# Side-chain replacements in a nanobody against an Enterococcus thioredoxin family protein

Target, a thioredoxin family protein from Enterococcus: MKNFEDQKQPVEISEKESRVIVFYRDDCPDCQKVFPFLYARNLVFNDLLFVNMNSESNRKYIDQYSLESVPTFVSKGDFYSGISLEKIYSLIQQED

Starting nanobody (VHH): EVQLVESGGGLVQPGGSLRLSCAASGRTDDVAVMGWYRQAPGKGRELVAGILLIDGDTGYADSVKGRFTISRDNAKNTLYLQMNSLRPEDTAVYYCAFVFYTVRDGGLPMEIYWGQGTLVTVSS

The predicted pose of the binder on its target:
Amino acid sequence: MKNFEDQKQPVEISEKESRVIVFYRDDCPDCQKVFPFLYARNLVFNDLLFVNMNSESNRKYIDQYSLESVPTFVSKGDFYSGISLEKIYSLIQQED
Amino acid sequence: EVQLVESGGGLVQPGGSLRLSCAASGRTDDVAVMGWYRQAPGKGRELVAGILLIDGDTGYADSVKGRFTISRDNAKNTLYLQMNSLRPEDTAVYYCAFVFYTVRDGGLPMEIYWGQGTLVTVSS
């Protein structure tokens, strides 16, 4: 049975969080277009924090981050909503 | 399918060095990650070092940074791990892994293939 939604873990985002935050939903086709690359990156670098918006406890972030769509990527006050791998990678790499 | 064969493990004194090799045969397209994992007695398997193939960047577990170096020989489909300044806590079975993208609806988009493992023992 593969159709359960137990992926909705609460996530606490630290004020010192250094990972790029990835807000997503389970039934998000746009999310699925980019997630293979995001999962691969996270296996090596552990620099992404995935936040599932189907979880009720994570919905507090809608107002906190002014979320309007998924996927949304947040790093150090910058954000991007969309599926351009170039823009996503640029946000992840902006440590200079 | 892909087959991965590790070699280069052995017994070494603390402070010593070893170089692990992983020869890959068969399918090598659509690889997302080439990596080394290890499993110490009583512990789970953990990533030691990896190469992200989309851009060639390398990542390391904190416990091995500065001591271990991952590299590959593109022409021969061989993955290496140079292990320097070895410590007793590096004792483990080391596994080569290739992580492949897969075309799937609704499931995880990756599959992992493992080698048989090579034992590294760091002891006086």
């Amino acid at each position: 049975m593969k159709n359960f939604e137990d992926q909705k873990q609460p996530v606490e985002i630290s004020e010192k969080e250094s990972r790029v935050i990835v807000f997503y939903r389970d039934d998000c086709p746009d999310c699925q277009k980019v997630f293979p690359f995001l999962y691969a990156r996270n296996l090596v670098f552990n620099d992404l924090l995935f936040v599932n918006m189907n979880s009720e406890s994570n919905r507090k972030y809608i107002d906190q981050y002014s979320l309007e769509s998924v996927p949304t990527f947040v790093s150090k006050g910058d954000f991007y909503s969309g599926i351009s791998l170039e823009k996503i990678y640029s946000l992840i790499q902006q440590e200079d | 399918e892909v087959q991965l064969v590790e070699s280069g493990g052995g017994l070494v004194q603390p402070g010593g060095s070893l170089r692990l090799s992983c020869a890959a045969s068969g399918r090598t397209d659509d690889v997302a990650v080439m990596g080394w994992y290890r499993q110490a007695p009583g512990k789970g398997r953990e990533l030691v070092a990896g190469i992200l193939l989309i851009d060639g960047d390398t990542g390391y577990a904190d416990s091995v940074k500065g001591r271990f170096t991952i590299s590959r020989d593109n022409a021969k489909n061989t993955l290496y791990l140079q292990m320097n300044s070895l410590r007793p806590e590096d004792t483990a079975v080391y596994y080569c892994a290739f992580v492949f993208y897969t075309v799937r609806d609704g499931g995880l988009p990756m599959e992992i293939y493992w080698g048989q493992g090579t034992l590294v023992t760091v002891s006086s």

Numbering is sequential along each chain rather than by an antibody scheme. All structures and binding outcomes here are computational estimates, and none has been measured.

The site is a largely hydrophobic helical surface formed by target Pro36, Phe37, Tyr39, Ala40, Arg41, Val44 and Phe45, with target Tyr89 alongside. The nanobody meets it with all three CDR loops and framework Leu47. Each step modifies the reference, the best design so far. Residues belong to the binder unless marked as the target's.

## CDR2 and its neighbors on the helical face

Step 1 changes Gly50 to Tyr and Ile51 to Met in CDR2, and Pro109 to Arg in CDR3. Gly50 grazes target Val44, Ile51 has no lasting contact, and Pro109 rests on target Pro36 and Tyr39. Predicted affinity falls sharply. The variant has no reliable placement, but tyrosine may need more room than the glycine position offers.

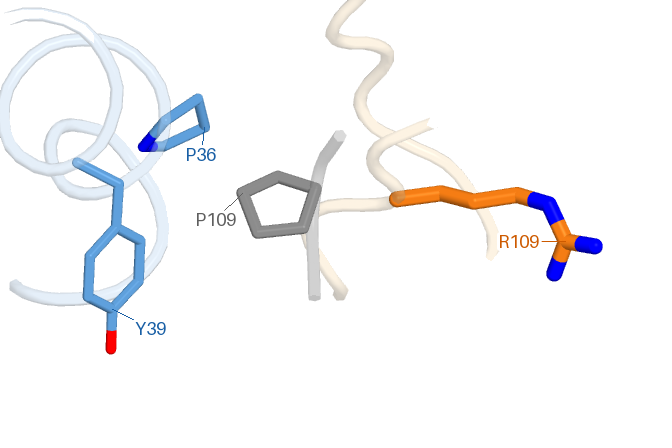
Pro109 to Arg, laid onto the reference pose, with the old side chain gray, the new one orange, and target Pro36 and Tyr39 blue. Dashes in these pictures mark polar contacts in a single prediction; the text goes by what most predictions agree on, which may be fewer bonds.

Step 2 changes Asp55 to Leu and Gly59 to Phe in CDR2. Asp55 hydrogen-bonds to target Tyr89, while Gly59 brushes target Val44 and Phe45. The pair is predicted to be deleterious, and the pose is uncertain. Leucine's side chain cannot hydrogen-bond, and the added ring may crowd the helix.

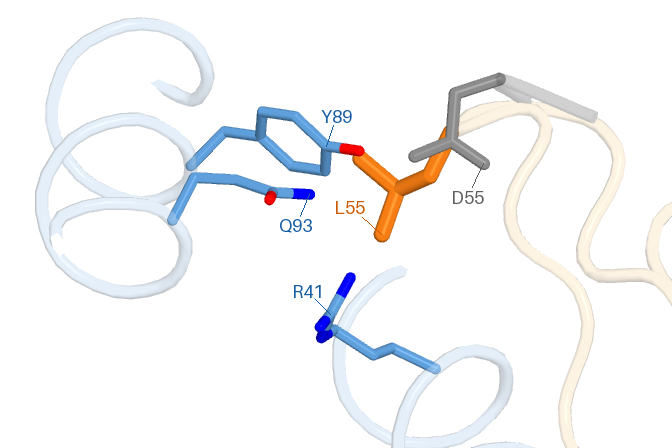
Asp55 to Leu on the reference pose, with target Arg41, Tyr89 and Gln93.

In step 3, the replacements are Val33 to Thr in CDR1 and Pro109 to Met. Val33 lies against target Ala40 and Val44, and Pro109 against target Pro36 and Tyr39. Predicted affinity falls, and no dependable complex emerges. Threonine keeps valine's shape but brings a hydroxyl, plausibly a poor match for two nonpolar partners.

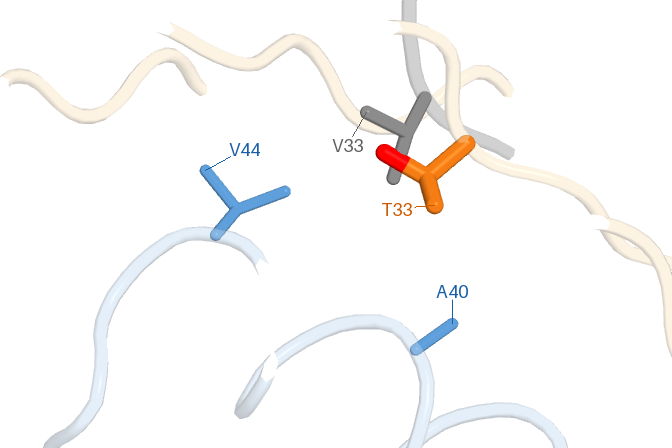
Val33 to Thr, with target Ala40 and Val44.

Step 4 combines Gly50 to Arg, Leu52 to Phe and Gly59 to Tyr. Leu52 nestles among target Ala40, Arg41 and Phe45, and both glycines skim target Val44. The combination is predicted to be strongly deleterious. Its contacts cannot be read reliably, though three enlarged residues could hold CDR2 away from the helix.

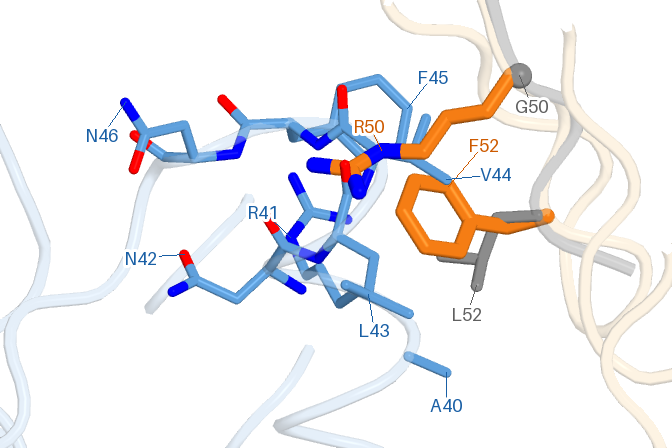
Leu52 to Phe and Gly50 to Arg on the reference pose, with target Ala40 through Asn46.

Step 5 changes Val33 to Ile, Asp57 to Glu and Tyr101 to Lys. Val33 contacts target Ala40 and Val44, Asp57 leans on target Phe45 and hydrogen-bonds to target Tyr89, and Tyr101 in CDR3 covers target Pro36 and Phe37. There is a large fall in predicted affinity, with no settled pose. Losing the aromatic ring may matter, but even the two conservative replacements add length at existing contacts.

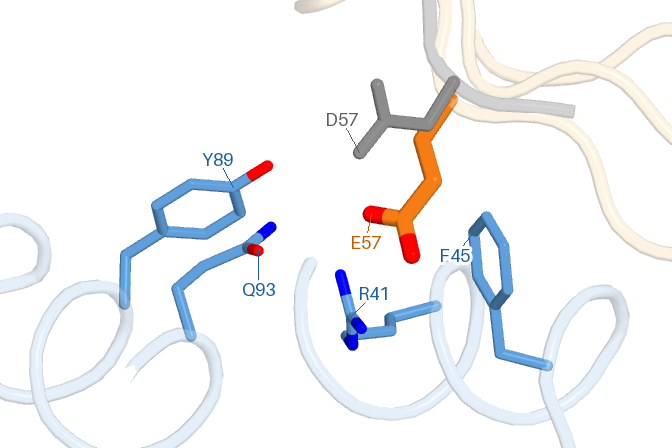
Asp57 to Glu on the reference pose, with target Arg41, Phe45, Tyr89 and Gln93.

Step 6 tries Val33 to Trp, Asp57 to Ile and Thr58 to Val. The first two hold the contacts just described, and Thr58 lightly touches target Phe45. Predicted affinity falls steeply. The placement is unreliable; tryptophan may be too large for valine's space, and isoleucine cannot accept the hydrogen bond from target Tyr89.

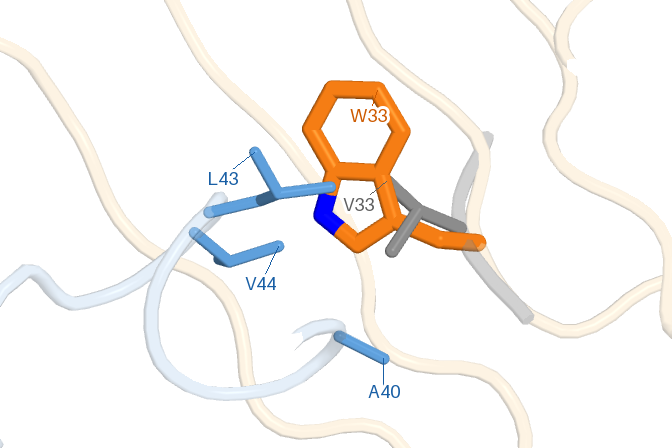
Val33 to Trp on the reference pose, with target Ala40, Leu43 and Val44.

## CDR2 beside target Phe37 and Tyr89

Step 7 changes Met34 to Leu, Ile54 to Leu and Thr58 to Ala. Met34 in CDR1 has no regular target partner, Ile54 sits on target Phe37, and Thr58 grazes target Phe45. The set is predicted to be beneficial, and all three replacements enter the reference.

Leu34 still makes no steady contact, Leu54 just reaches target Tyr89, and Ala58 skims target Val44 and Phe45. Elsewhere, Pro109 gains packing against target Phe35. The loops may settle differently, but the local contacts do not explain the gain.

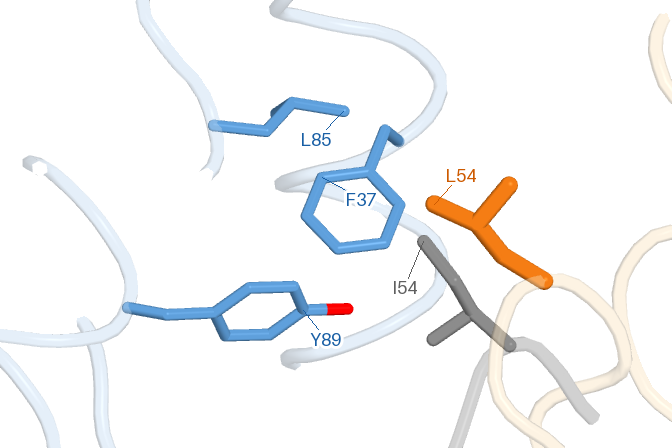
Ile54 to Leu, with target Phe37, Leu85 and Tyr89.

Step 8 introduces Gly50 to Pro, Leu52 to Met and Asp57 to Ser. Gly50 borders target Val44, Leu52 fits against target Ala40, Arg41 and Phe45, and Asp57 also meets that phenylalanine. The effect is predicted to be strongly deleterious, leaving no trustworthy pose. Proline could distort the backbone leading into CDR2, while the other replacements may loosen its packing.

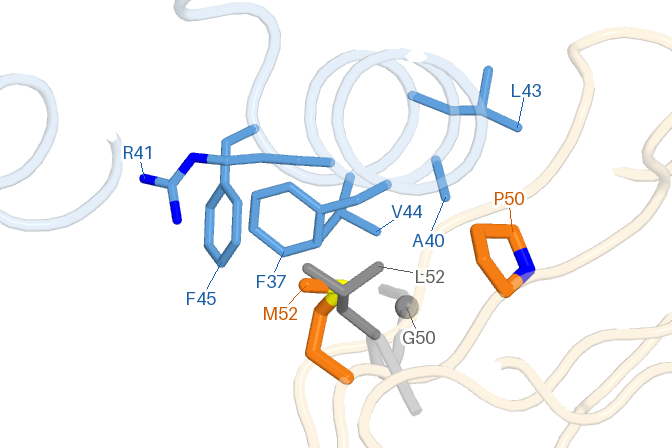
Leu52 to Met and Gly50 to Pro, with target Phe37, Ala40, Arg41, Val44 and Phe45.

Step 9 changes Leu54 to Trp, Asp55 to Glu and Tyr101 to His. In this reference, Leu54 and Asp55 only brush target Tyr89, and Tyr101 rests on target Pro36. Predicted affinity falls.

Trp54 spreads over target Pro36, Phe37 and Ala40. Glu55 contacts target Phe37 and Tyr89 and forms a salt bridge with target Arg41, while His101 stays on target Pro36. These contacts do not account for the loss: a fuller-looking interface need not be predicted to bind better.

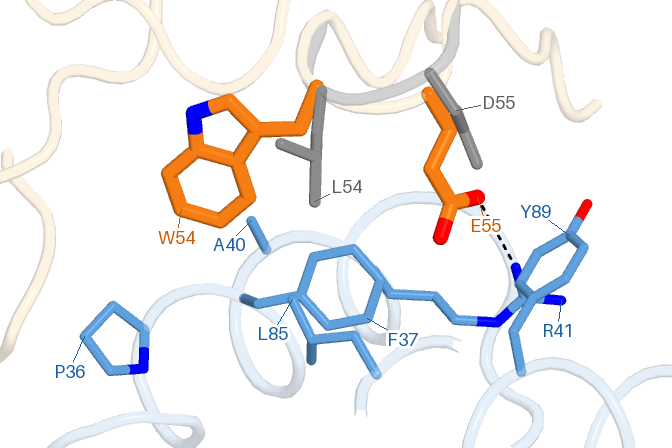
Leu54 to Trp and Asp55 to Glu, with target Pro36, Phe37, Ala40, Arg41 and Tyr89.

Step 10 pairs Leu52 to Ile with Asp55 to Leu. Leu52 engages target Ala40, Arg41 and Phe45, and Asp55 grazes target Tyr89. Predicted affinity falls sharply. Ile52 trades target Ala40 for Phe37, Leu55 lies on target Phe37 and Tyr89, and Asp57 regains a hydrogen bond to target Tyr89. Isoleucine branches nearer the backbone and may fit the helix less well, although losing Asp55 could also contribute.

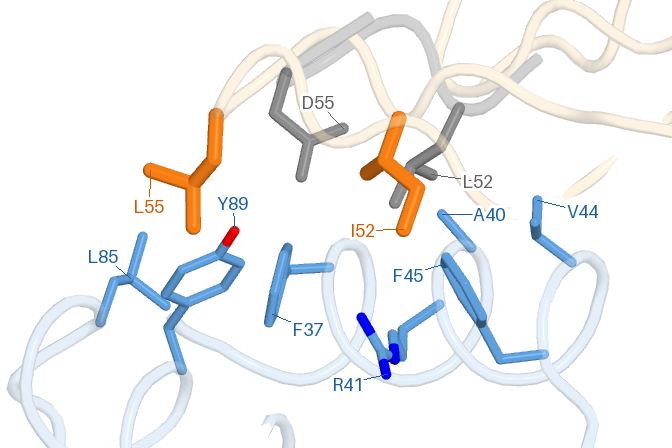
Leu52 to Ile and Asp55 to Leu, with target Phe37, Ala40, Arg41, Phe45 and Tyr89.

## CDR3 and CDR2 at opposite ends of the site

Step 11 changes Gly106 to Tyr, Gly107 to Lys and Pro109 to Glu, all in CDR3. Gly106 has no stable contact, Gly107 skims target Phe4, and Pro109 sits against target Phe35, Pro36 and Tyr39. The set is predicted to be roughly neutral and is not carried forward.

In a shifted pose, Tyr106 meets target Asp27 and Gln32, Lys107 brushes target Lys2 through Phe4, and Glu109 reaches target Met1. Leu47 slides from target Val44 to Leu43. Leu52 gains target Val44 and Tyr101 gains target Tyr39, but Met110 loses target Pro36 and Tyr39. Gains and losses appear to cancel.

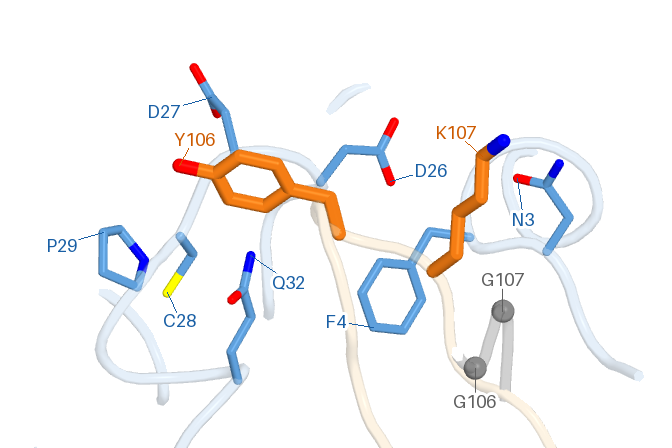
Gly106 to Tyr and Gly107 to Lys, with the old binder laid onto the new pose beside target Asn3, Phe4, Asp27 and Gln32.

Step 12 makes the replacements Leu54 to Lys and Asp105 to Glu. Leu54 lightly touches target Tyr89, and Asp105 in CDR3 has no steady partner. The pair is predicted to be deleterious. Lys54 lies on target Phe37, Glu105 remains unengaged, and Leu108 gains target Asn3. A positive charge may be poorly suited to this aromatic patch.

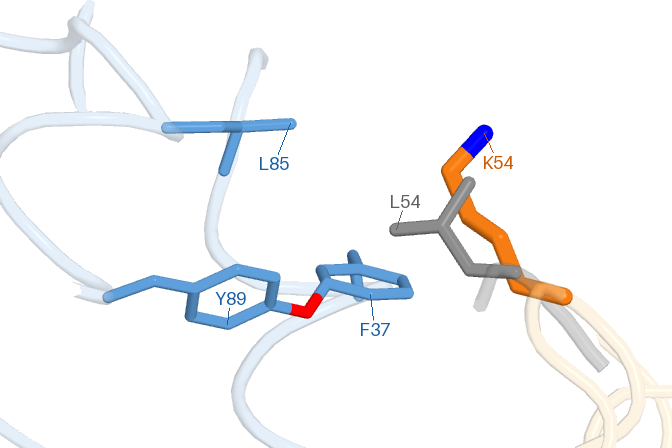
Leu54 to Lys, with target Phe37, Leu85 and Tyr89.

Step 13 changes Leu52 to Gln and Leu108 to Trp. Leu52 occupies its niche by target Ala40, Arg41 and Phe45, and Leu108 leans on target Tyr39. A large fall in predicted affinity follows, without a dependable pose. Burying a polar amide at position 52 is one likely cost, and tryptophan's bulk may be another.

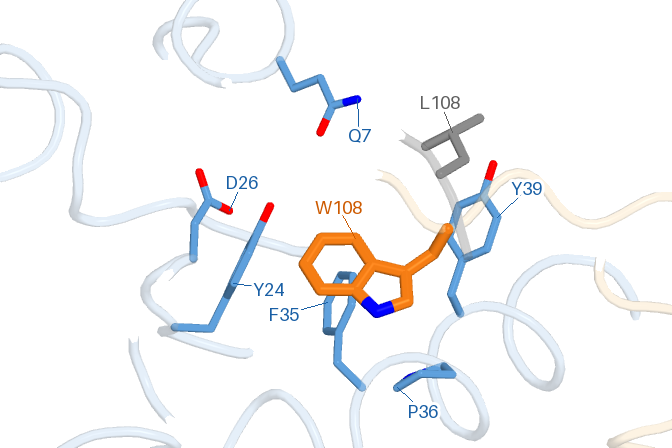
Leu108 to Trp, with target Gln7, Tyr24, Asp26, Phe35, Pro36 and Tyr39.

Step 14 tries Gly59 to Ser and Asp105 to Tyr. Gly59 skims target Val44 and Phe45, while Asp105 makes no lasting contact. This is predicted to be strongly deleterious. Ser59 presses against both target residues and hydrogen-bonds to the backbone of target Val44, and Tyr105 finds no partner. The contacts leave the loss unexplained; either original residue might support its loop's shape.

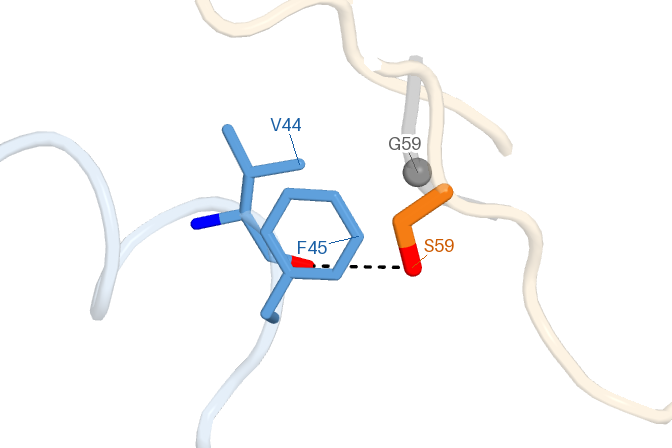
Gly59 to Ser, with target Val44 and Phe45.

Step 15 combines Ile51 to Phe, Leu52 to Glu and Pro109 to Tyr. Ile51 now grazes target Val44, Leu52 contacts target Ala40, Arg41 and Phe45, and Pro109 contacts target Phe35, Pro36 and Tyr39. Predicted affinity falls steeply, and the placement is uncertain. Despite nearby target Arg41, a carboxylate probably cannot stand in for leucine's nonpolar packing.

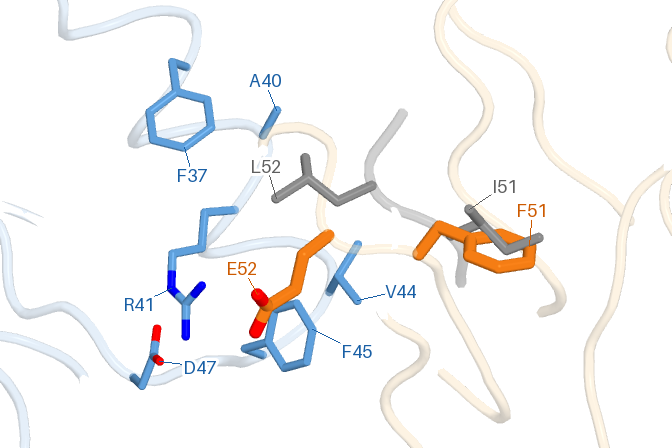
Leu52 to Glu and Ile51 to Phe on the reference pose, with target Ala40, Arg41, Val44 and Phe45.

Step 16 changes Gly50 to Val, Gly59 to Phe and Leu108 to Trp. Both glycines border target Val44, and Leu108 rests on target Tyr39. The set is predicted to be strongly deleterious. The nanobody adopts a different pose, with Val50 on target Phe37, Phe59 on target Leu85, Glu86 and Tyr89, and Trp108 on target Asp26 and Phe35. This suggests that the earlier arrangement cannot accommodate the added bulk.

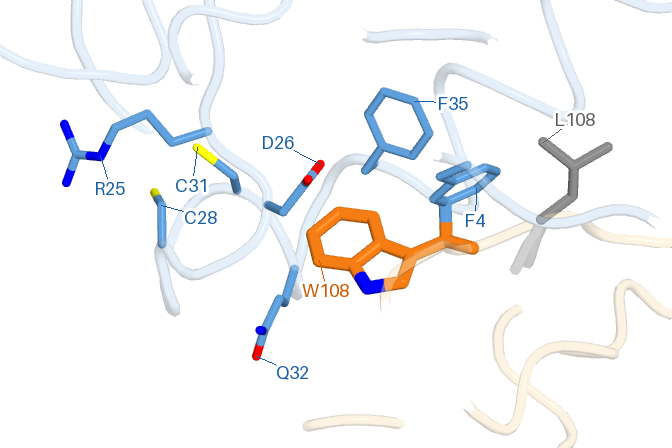
Leu108 to Trp, with target Phe4, Arg25, Asp26, Gln32 and Phe35.

Step 17 introduces Gly59 to Leu, Asp105 to Thr and Gly107 to Glu. Gly59 brushes target Val44 and Phe45, Asp105 is unengaged, and Gly107 just reaches target Phe4. Predicted affinity falls sharply. No reliable pose is available, but crowding at position 59 or reduced loop flexibility could be responsible.

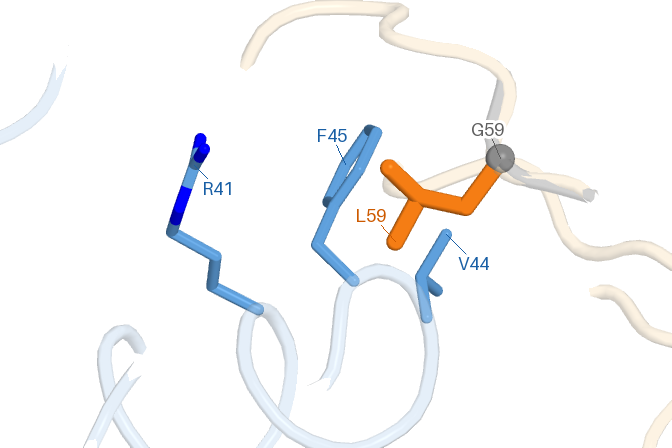
Gly59 to Leu on the reference pose, with target Arg41, Val44 and Phe45.

Step 18 changes Pro109 to Val and Met110 to Glu. Pro109 lies against target Phe35, Pro36 and Tyr39, and Met110 against target Pro36, Tyr39 and Ala40. Predicted affinity rises, and both replacements enter the reference.

The pose shifts, bringing Val109 onto target Met1. Glu110 lies along target Lys2 and Phe4 and forms a backbone-to-backbone hydrogen bond with that lysine. Val33 gains target Leu43, Leu52 gains target Val44, and Asp57 forms a salt bridge with target Arg41. Engaging the target's N-terminal strand while fitting the helix more closely may explain the gain, though neither replacement can be credited alone.

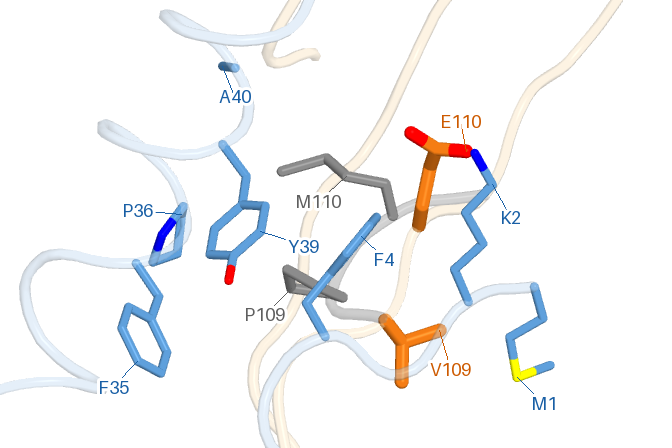
Met110 to Glu and Pro109 to Val, with target Met1, Lys2, Phe4, Phe35, Pro36, Tyr39 and Ala40.

## The whole interface

The best design overall: EVQLVESGGGLVQPGGSLRLSCAASGRTDDVAVLGWYRQAPGKGRELVAGILLLDGDAGYADSVKGRFTISRDNAKNTLYLQMNSLRPEDTAVYYCAFVFYTVRDGGLVEEIYWGQGTLVTVSS

It carries Met34 to Leu, Ile54 to Leu, Thr58 to Ala, Pro109 to Val and Met110 to Glu. Its predicted affinity is far above that of the starting nanobody, and its interface is modelled with moderate confidence.

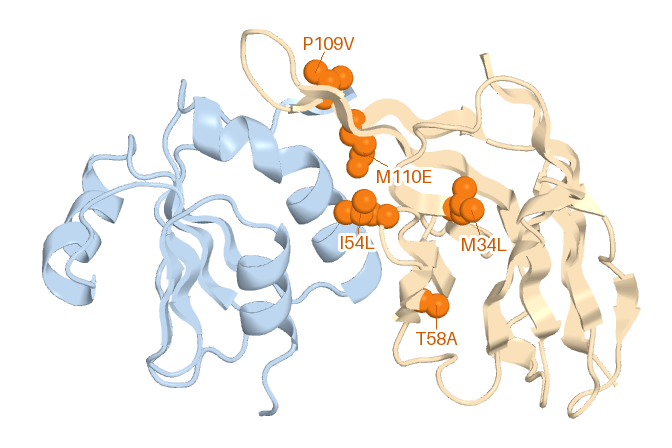
The final complex, with the target pale blue, the binder pale orange and side chains that differ from the start as orange spheres.

The predictions favor medium-sized nonpolar side chains along target Ala40 to Phe45, supplied by Val33 and Leu52, with Leu47 and Val99 on target Leu43. Beside them, Leu54 covers target Phe37, and the short acidic Asp57 links target Arg41 and Tyr89. In CDR3, aromatic Tyr101 and aliphatic Val103 and Leu108 surround target Pro36, while Val109 and Glu110 follow the N-terminal strand through packing and a backbone hydrogen bond.

The predictions disfavor variants that replace Gly50 or Gly59, reshape or add polarity to Val33 or Leu52, give up Asp55, Asp57, Tyr101 or Asp105, or put tryptophan at 108 or tryptophan or lysine at 54. Because the replacements come in groups, these are patterns rather than isolated effects. Overall, the predictions favor a compact, snug CDR1 and CDR2 surface against the helix, with more freedom at CDR3 positions 109 and 110.